Antibody mutations at the surface of an Arthrobacter MerR family regulator

An arginine projecting from a helix is the most distinctive residue of this site, since both antibody chains converge on it with acidic, aromatic and aliphatic side chains. The target is a MerR family transcriptional regulator from an unclassified Arthrobacter, and the binder is an antibody Fv. All structures and binding changes here are computed, not measured.

Target sequence: MRIGELARRAGVSTRALRYYEEQGLLTPARTTAGHRIYTEASLARVQLIQLLFTAGLSSRLLVRLLPAIDAKYLELDLVARLEAERARLAANISELQAAHRRLGVLLDISADPDDRECATTLD

Starting design: VH: EVQLVESGGGLVQPGGSLRLSCAASGFTYDIYGESWVRQAPGKGLEWVSLILWDKDKTYYADSVKGRFTISRDNSKNTLYLQMNSLRAEDTAVYYCAREEIEPKVQLSVVWGQGTLVTVSS VL: DIQMTQSPSSLSASVGDRVTITCQASQDIDDELNWYQQKPGKAPKLLIYDAANLQTGVPSRFSGSGSGTDFTFTISSLQPEDIATYYCQQDKLSSYTFGQGTKVEIK

A model of the two together, with the target as the first chain:
Amino acid sequence: MRIGELARRAGVSTRALRYYEEQGLLTPARTTAGHRIYTEASLARVQLIQLLFTAGLSSRLLVRLLPAIDAKYLELDLVARLEAERARLAANISELQAAHRRLGVLLDISADPDDRECATTLD
Amino acid sequence: EVQLVESGGGLVQPGGSLRLSCAASGFTYDIYGESWVRQAPGKGLEWVSLILWDKDKTYYADSVKGRFTISRDNSKNTLYLQMNSLRAEDTAVYYCAREEIEPKVQLSVVWGQGTLVTVSS
Amino acid sequence: DIQMTQSPSSLSASVGDRVTITCQASQDIDDELNWYQQKPGKAPKLLIYDAANLQTGVPSRFSGSGSGTDFTFTISSLQPEDIATYYCQQDKLSSYTFGQGTKVEIK
Repeated sequence: MRIGELARRAGVSTRALRYYEEQGLLTPARTTAGHRIYTEASLARVQLIQLLFTAGLSSRLLVRLLPAIDAKYLELDLVARLEAERARLAANISELQAAHRRLGVLLDISADPDDRECATTLD
Repeated sequence: EVQLVESGGGLVQPGGSLRLSCAASGFTYDIYGESWVRQAPGKGLEWVSLILWDKDKTYYADSVKGRFTISRDNSKNTLYLQMNSLRAEDTAVYYCAREEIEPKVQLSVVWGQGTLVTVSS
Repeated sequence: DIQMTQSPSSLSASVGDRVTITCQASQDIDDELNWYQQKPGKAPKLLIYDAANLQTGVPSRFSGSGSGTDFTFTISSLQPEDIATYYCQQDKLSSYTFGQGTKVEIK
């Protein structure tokens, strides 16, 4: 597939795909005319890159992480870094779940005006 | 968000030299590249030069090759355009632009306000 | 450098009219074409990137389409604040070539 199709399917800009190439995160083949050519494996790679960015990982960390995934080996300092990022993400999930529960209680209060609860009973 | 401010424009005689600066401030995402774009009075936009984040990759419009040099100082977060052998047709407002990669938006293009270069006897 | 041929050079239309601007690249540029709006004395503003993607904060009356060499920019219902010059720009190749521009005016 050409760069435009990959961008559309992955939900990224073509500029982002070129940036990933420059950083060594993504390697396309080329046509005789010099156009970038991508595969379904390329799409899977871009989706992984986007997932890791959504988790809050930096591009600098991904440069180290993607080759380690391909080699199926993580050095101890990289493992420690990933565990720290996972812990931060777990804390964020906890906060979002608490917010979601608070909204549910507020919606229940609107449905039953005589039933009021303070925020300290929601957890 | 990043803000770009150009400086170094002014009046210069034909054959003279001038160095433009573009200072960036504020929050910065990963940078794809930076460009200079000019606009002669009453005319359209003309791309001048591009530098990719990898400083070994620079590109120039045919009209300025051999006369203009784009460069960047990462420690000062500043883009430069060295303009030599200036001609009357180089008279324009010069804009800097930066392309940043935002993980969720995927592309952010920021423009400066422009600086006027006048090449006249 | 790639040539970007933009048409028309200028147009005049009434508020509420549909406005169409075309851009043709001298080579296949995939979808790597941007549309900019520029008002007098201001820096250009990105409206559309990768041929059809609306930039954040840009009104939905603006749209783009096309791929390869032929591209179209449309304002579905022209508003008074849309008076500006519009430029296409390719960014696939190492030169970021602009079209000549299209000046849009209200009748």

Binder residues carry the prefix H: (heavy chain) or L: (light chain), and target residues have none. Numbering is sequential along each chain. The central arginine is R15, with S13, T14, R18 and Y19 nearby. The starting design serves as the first lead.

(1) L:Y96->F in CDR-L3 of the binder is predicted to weaken binding to the target. The tyrosine hydrogen-bonds to R15, and phenylalanine keeps the ring without the hydroxyl. The variant cannot be placed reliably, so loss of that bond is only a likely cause. The tyrosine stays.

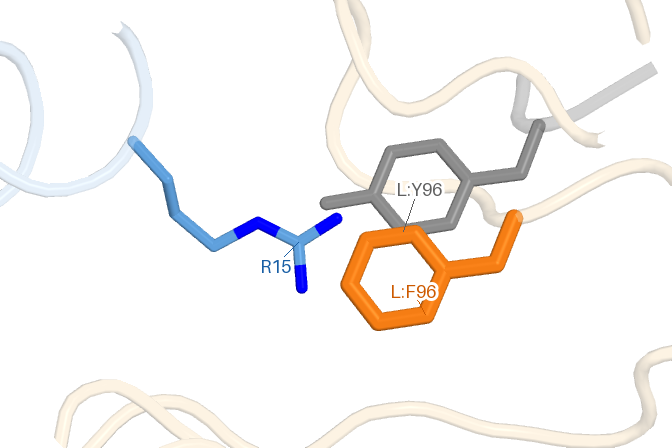
L:Y96->F beside target R15, with the old side chain in gray, the new one in orange and the target residue in blue. Only one of the repeated predictions is pictured each time, with dashes for its possible hydrogen bonds; the text counts only contacts that most of the models share.

(2) The short version for H:L107->V: likely better binding. In CDR-H3, leucine rests against R15, whereas the shorter valine only grazes S13. Nearby, H:V105 gains packing against V12, A16 and Y20, which suggests that the smaller side chain lets the loop settle differently. This variant becomes the current lead.

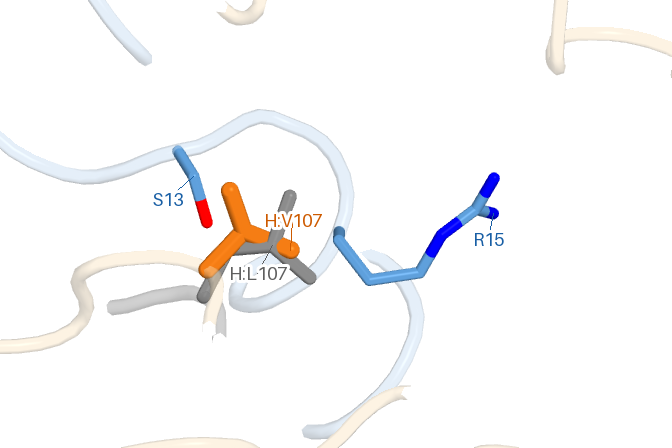
H:L107->V with target S13 and R15.

(3) For the H:Q106->G variant, predicted affinity relative to the current lead falls sharply. This CDR-H3 glutamine makes only marginal contact with S13, and the variant has no dependable pose. The contacts do not explain so large a loss, although glycine may loosen the loop. The glutamine is retained.

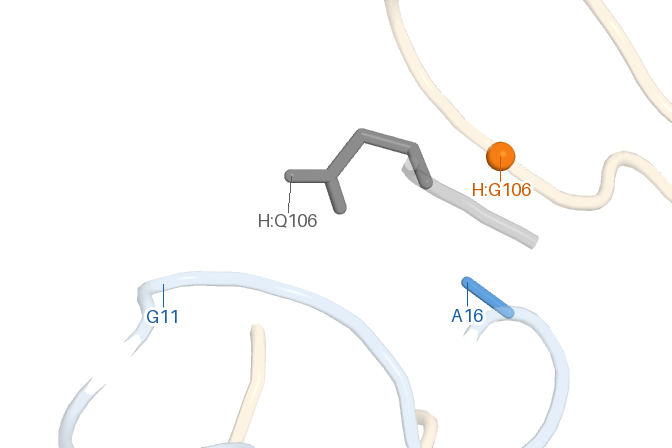
H:Q106->G laid onto the earlier design's pose, with target G11 and A16.

(4) H:Y32->D vs. the current lead: much weaker predicted binding. In the lead, this CDR-H1 tyrosine hydrogen-bonds to R15 and lies against R15, R18 and Y19. Aspartate offers a charge complementary to the arginines but probably cannot replace the broad surface of the ring. Its placement is uncertain, and it is dropped.

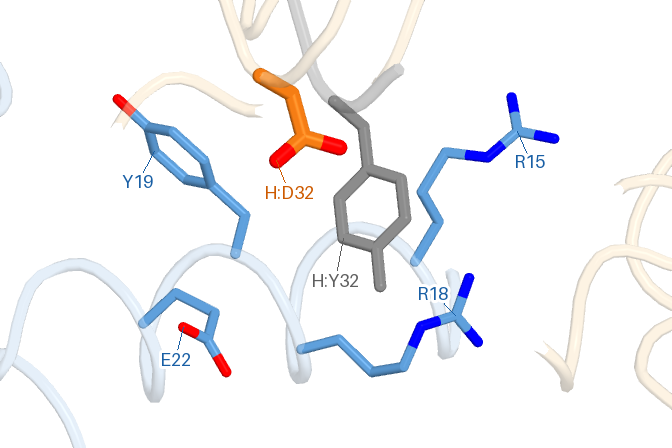
H:Y32->D with target R15, R18, Y19 and E22.

(5) H:Y32->V, at the same position, greatly weakens modelled binding. Valine is hydrophobic but short, branched and without a hydroxyl. No reliable pose emerges, but the result suggests that hydrophobicity alone does not replace the tyrosine's reach across the helix. The lead is unchanged.

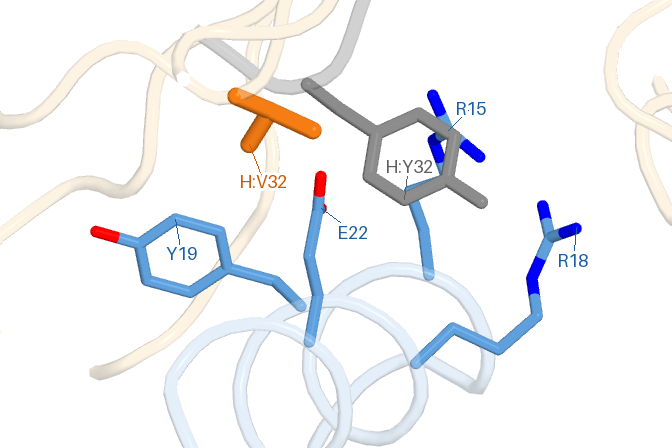
H:Y32->V beside target R15, R18, Y19 and E22.

(6) The short version for L:Y49->W: likely worse binding. This framework residue sits against S13 both before and after the mutation, so the contacts leave the loss unexplained. The larger ring gains no new partner, and tyrosine is kept.

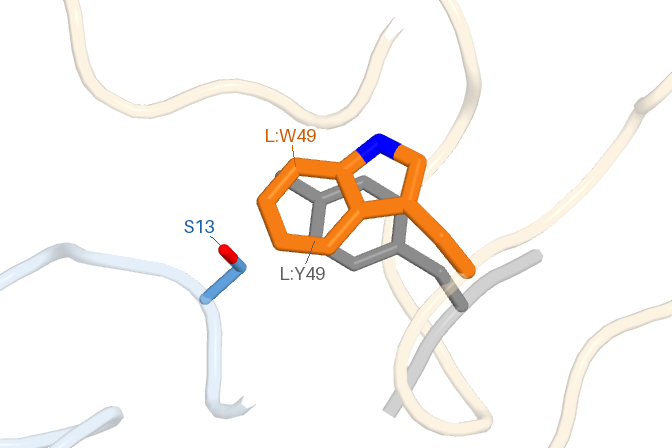
L:Y49->W with target S13.

(7) For the L:D50->G variant, computed affinity falls far below that of the current lead. The CDR-L2 aspartate lies against S13 and T14 and hydrogen-bonds to both the backbone and side chain of T14. A carboxylate suits such exposed donors near the start of a helix, and glycine has no side chain to accept these bonds. The variant's pose is unresolved, and it is set aside.

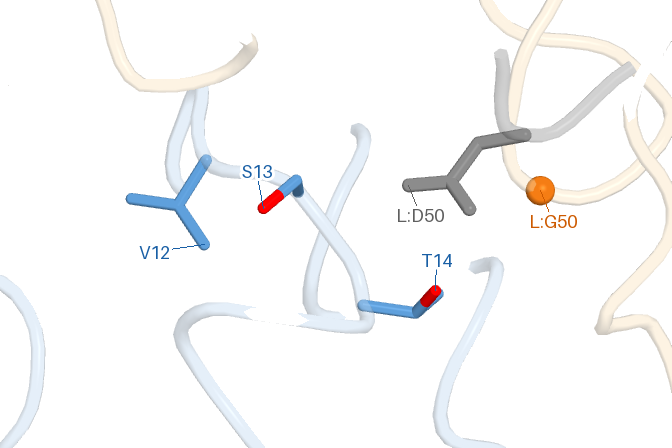
L:D50->G with target V12, S13 and T14.

(8) L:E32->D vs. the current lead: much weaker in the prediction. The CDR-L1 glutamate contacts T14, hydrogen-bonds to it and forms a salt bridge with R18. Aspartate keeps the charge but is one methylene shorter, so reach appears to matter, though no trustworthy pose confirms this. Glutamate stays.

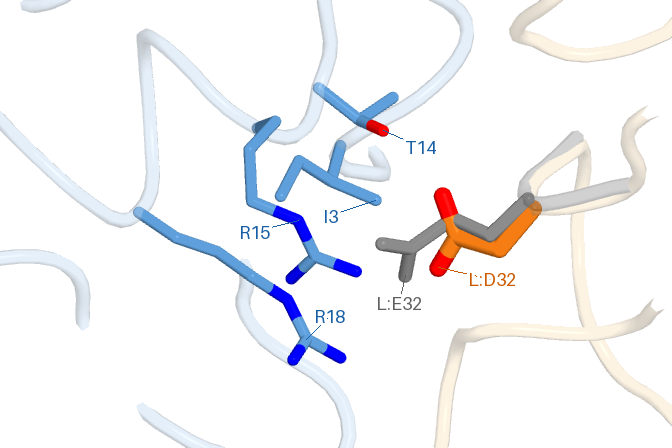
L:E32->D laid onto the earlier design's pose, with target I3, T14, R15 and R18.

(9) L:E32->Q in the binder is expected to weaken binding greatly. Glutamine preserves the length and can hydrogen-bond, but cannot form the salt bridge with R18. Its geometry is uncertain, yet together with the aspartate result it suggests that both length and charge are needed. The mutation is discarded.

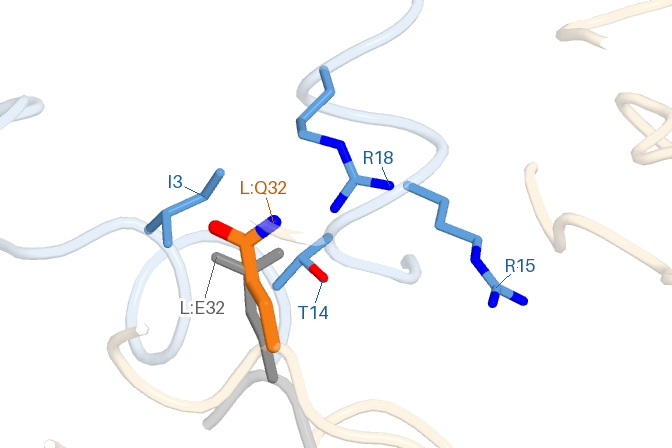
L:E32->Q with target I3, T14, R15 and R18.

(10) The short version for H:Y32->G: likely worse binding in the model. Glycine removes the ring that covers R15, R18 and Y19, and the variant cannot be positioned with confidence. All three replacements point to the value of the tyrosine, but the contacts do not show why glycine costs less than aspartate or valine. The lead stands.

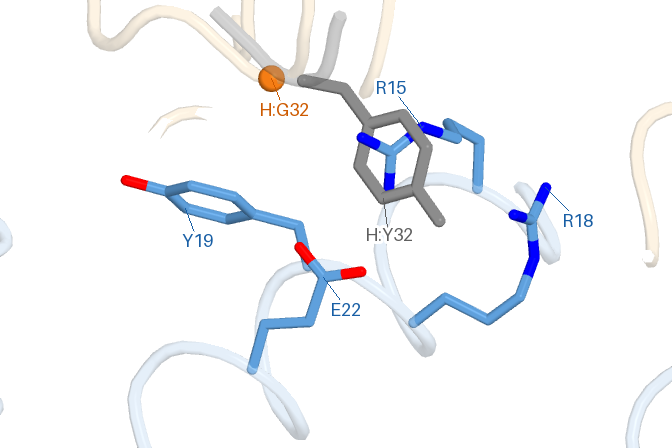
H:Y32->G with target R15, R18, Y19 and E22.

(11) For the H:D30->G variant, predicted affinity falls steeply relative to the current lead. This CDR-H1 aspartate rests against Y19 and hydrogen-bonds to it, a natural pairing of carboxylate and phenol. Glycine presumably forfeits both interactions, although its pose is undetermined. Aspartate is retained.

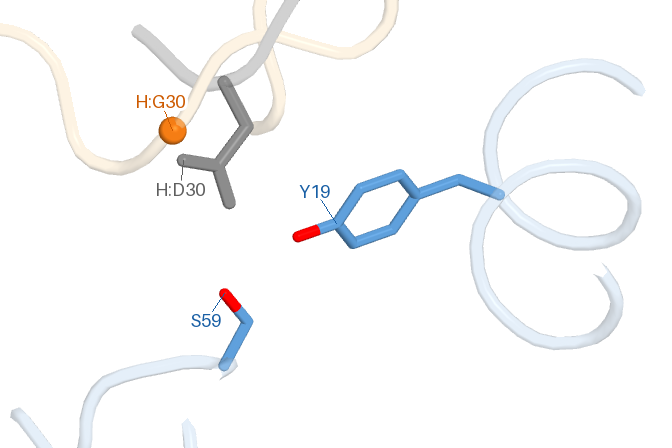
H:D30->G with target Y19 and S59.

(12) L:E32->G vs. the current lead: far weaker computed binding. Glycine deletes the side chain that links T14 and R18, and no credible placement is found. The result fits the inferred need for a long acidic residue, and glutamate again remains.

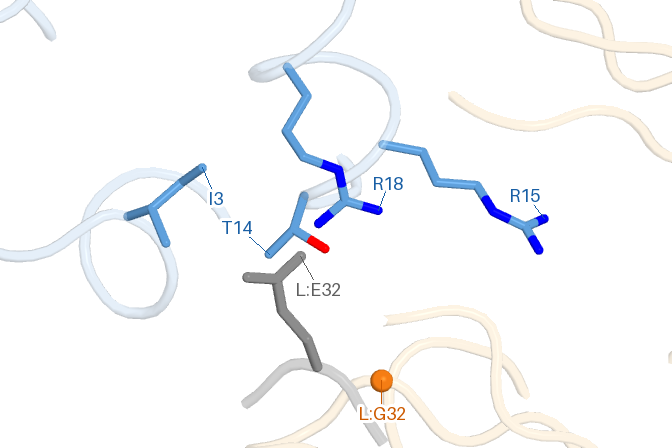
L:E32->G beside target I3, T14, R15 and R18.

(13) L:D30->E in CDR-L1 leaves predicted binding about as it is. Both acids form a salt bridge with R2. Glutamate trades contact with I3 for packing against R2 and H35, and both it and L:D28 gain hydrogen bonds to H35. Elsewhere, L:K92 no longer sits near the like charge of R2, but H:V105 loses a backbone hydrogen bond to S13 and L:D31 loses contact with G4. Gains and losses appear to cancel, and the lead keeps aspartate.

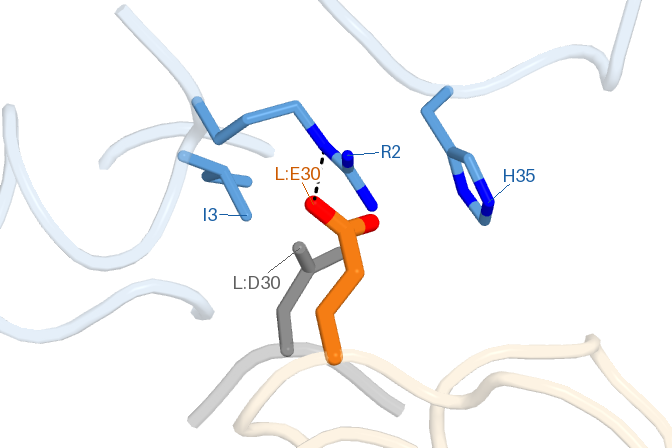
L:D30->E with target R2, I3 and H35.

(14) The short version for L:D31->A: likely better binding. This CDR-L1 aspartate lies against G4 and forms a salt bridge with R8, whereas alanine only brushes them. However, L:D30 gains packing against R2 and a hydrogen bond to the G4 backbone, and L:E32 gains contact with I3. A closer fit of these neighbours may outweigh both the lost salt bridge and the contacts that H:V105 loses with A16 and Y20. The mutation joins H:L107->V in the current lead.

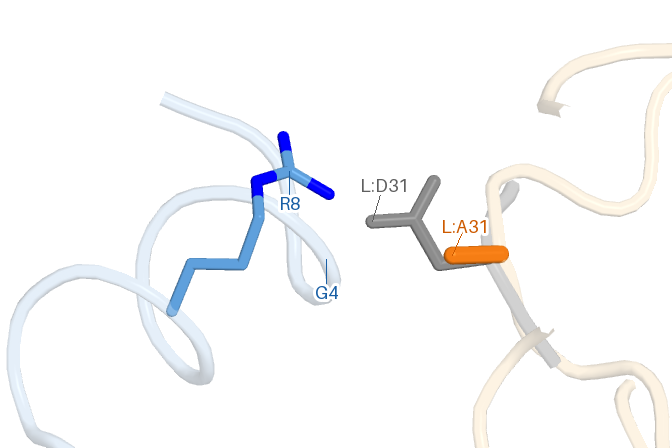
L:D31->A with target G4 and R8.

(15) For the H:V105->G variant, predicted affinity relative to the current lead rises. This CDR-H3 position gives up packing against V12 but keeps its backbone hydrogen bonds to S13, which need no side chain. In CDR-H2, H:L52 gains contact with E22 and H:D54 gains a hydrogen bond to Q23. Removing bulk may allow the heavy chain to sit closer to the helix. The mutation is carried forward.

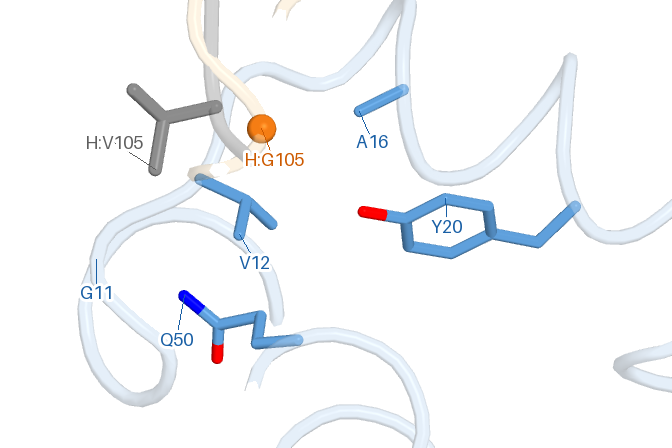
H:V105->G with target G11, V12, A16, Y20 and Q50.

The best design overall combines H:L107->V, L:D31->A and H:V105->G. It is predicted to bind far better than the starting design, with moderate confidence in the modelled interface.

Final design: VH: EVQLVESGGGLVQPGGSLRLSCAASGFTYDIYGESWVRQAPGKGLEWVSLILWDKDKTYYADSVKGRFTISRDNSKNTLYLQMNSLRAEDTAVYYCAREEIEPKGQVSVVWGQGTLVTVSS VL: DIQMTQSPSSLSASVGDRVTITCQASQDIDAELNWYQQKPGKAPKLLIYDAANLQTGVPSRFSGSGSGTDFTFTISSLQPEDIATYYCQQDKLSSYTFGQGTKVEIK

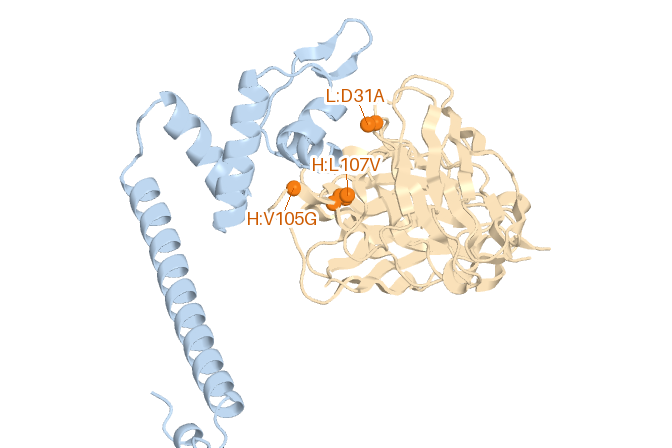
The final complex, with the target in pale blue, the binder in pale orange and the side chains that differ from the start as orange spheres.

The predictions favor a binder that meets the target's T14, R15, R18 and Y19 with well-placed acids and a tyrosine ring. The clearest preferences are tyrosine at H:32, full-length, charged glutamate at L:32, and aspartate at L:50 and H:30. In the final model, L:E32 pairs with both R15 and R18. H:E99 and L:D91 also form salt bridges with R15, and H:I101 lies against it, although these three are untested. H:Q106, L:Y49 and L:Y96 each outperform the one replacement tried, even though only L:Y49 among them makes a clear contact in the final model.

Smaller side chains are favored at H:105, H:107 and L:31, where trimming coincides with new contacts by other residues. The predictions argue against extending that trimming to H:Q106 or the anchoring residues, shortening or neutralizing L:E32, enlarging L:Y49, or removing the hydroxyl of L:Y96.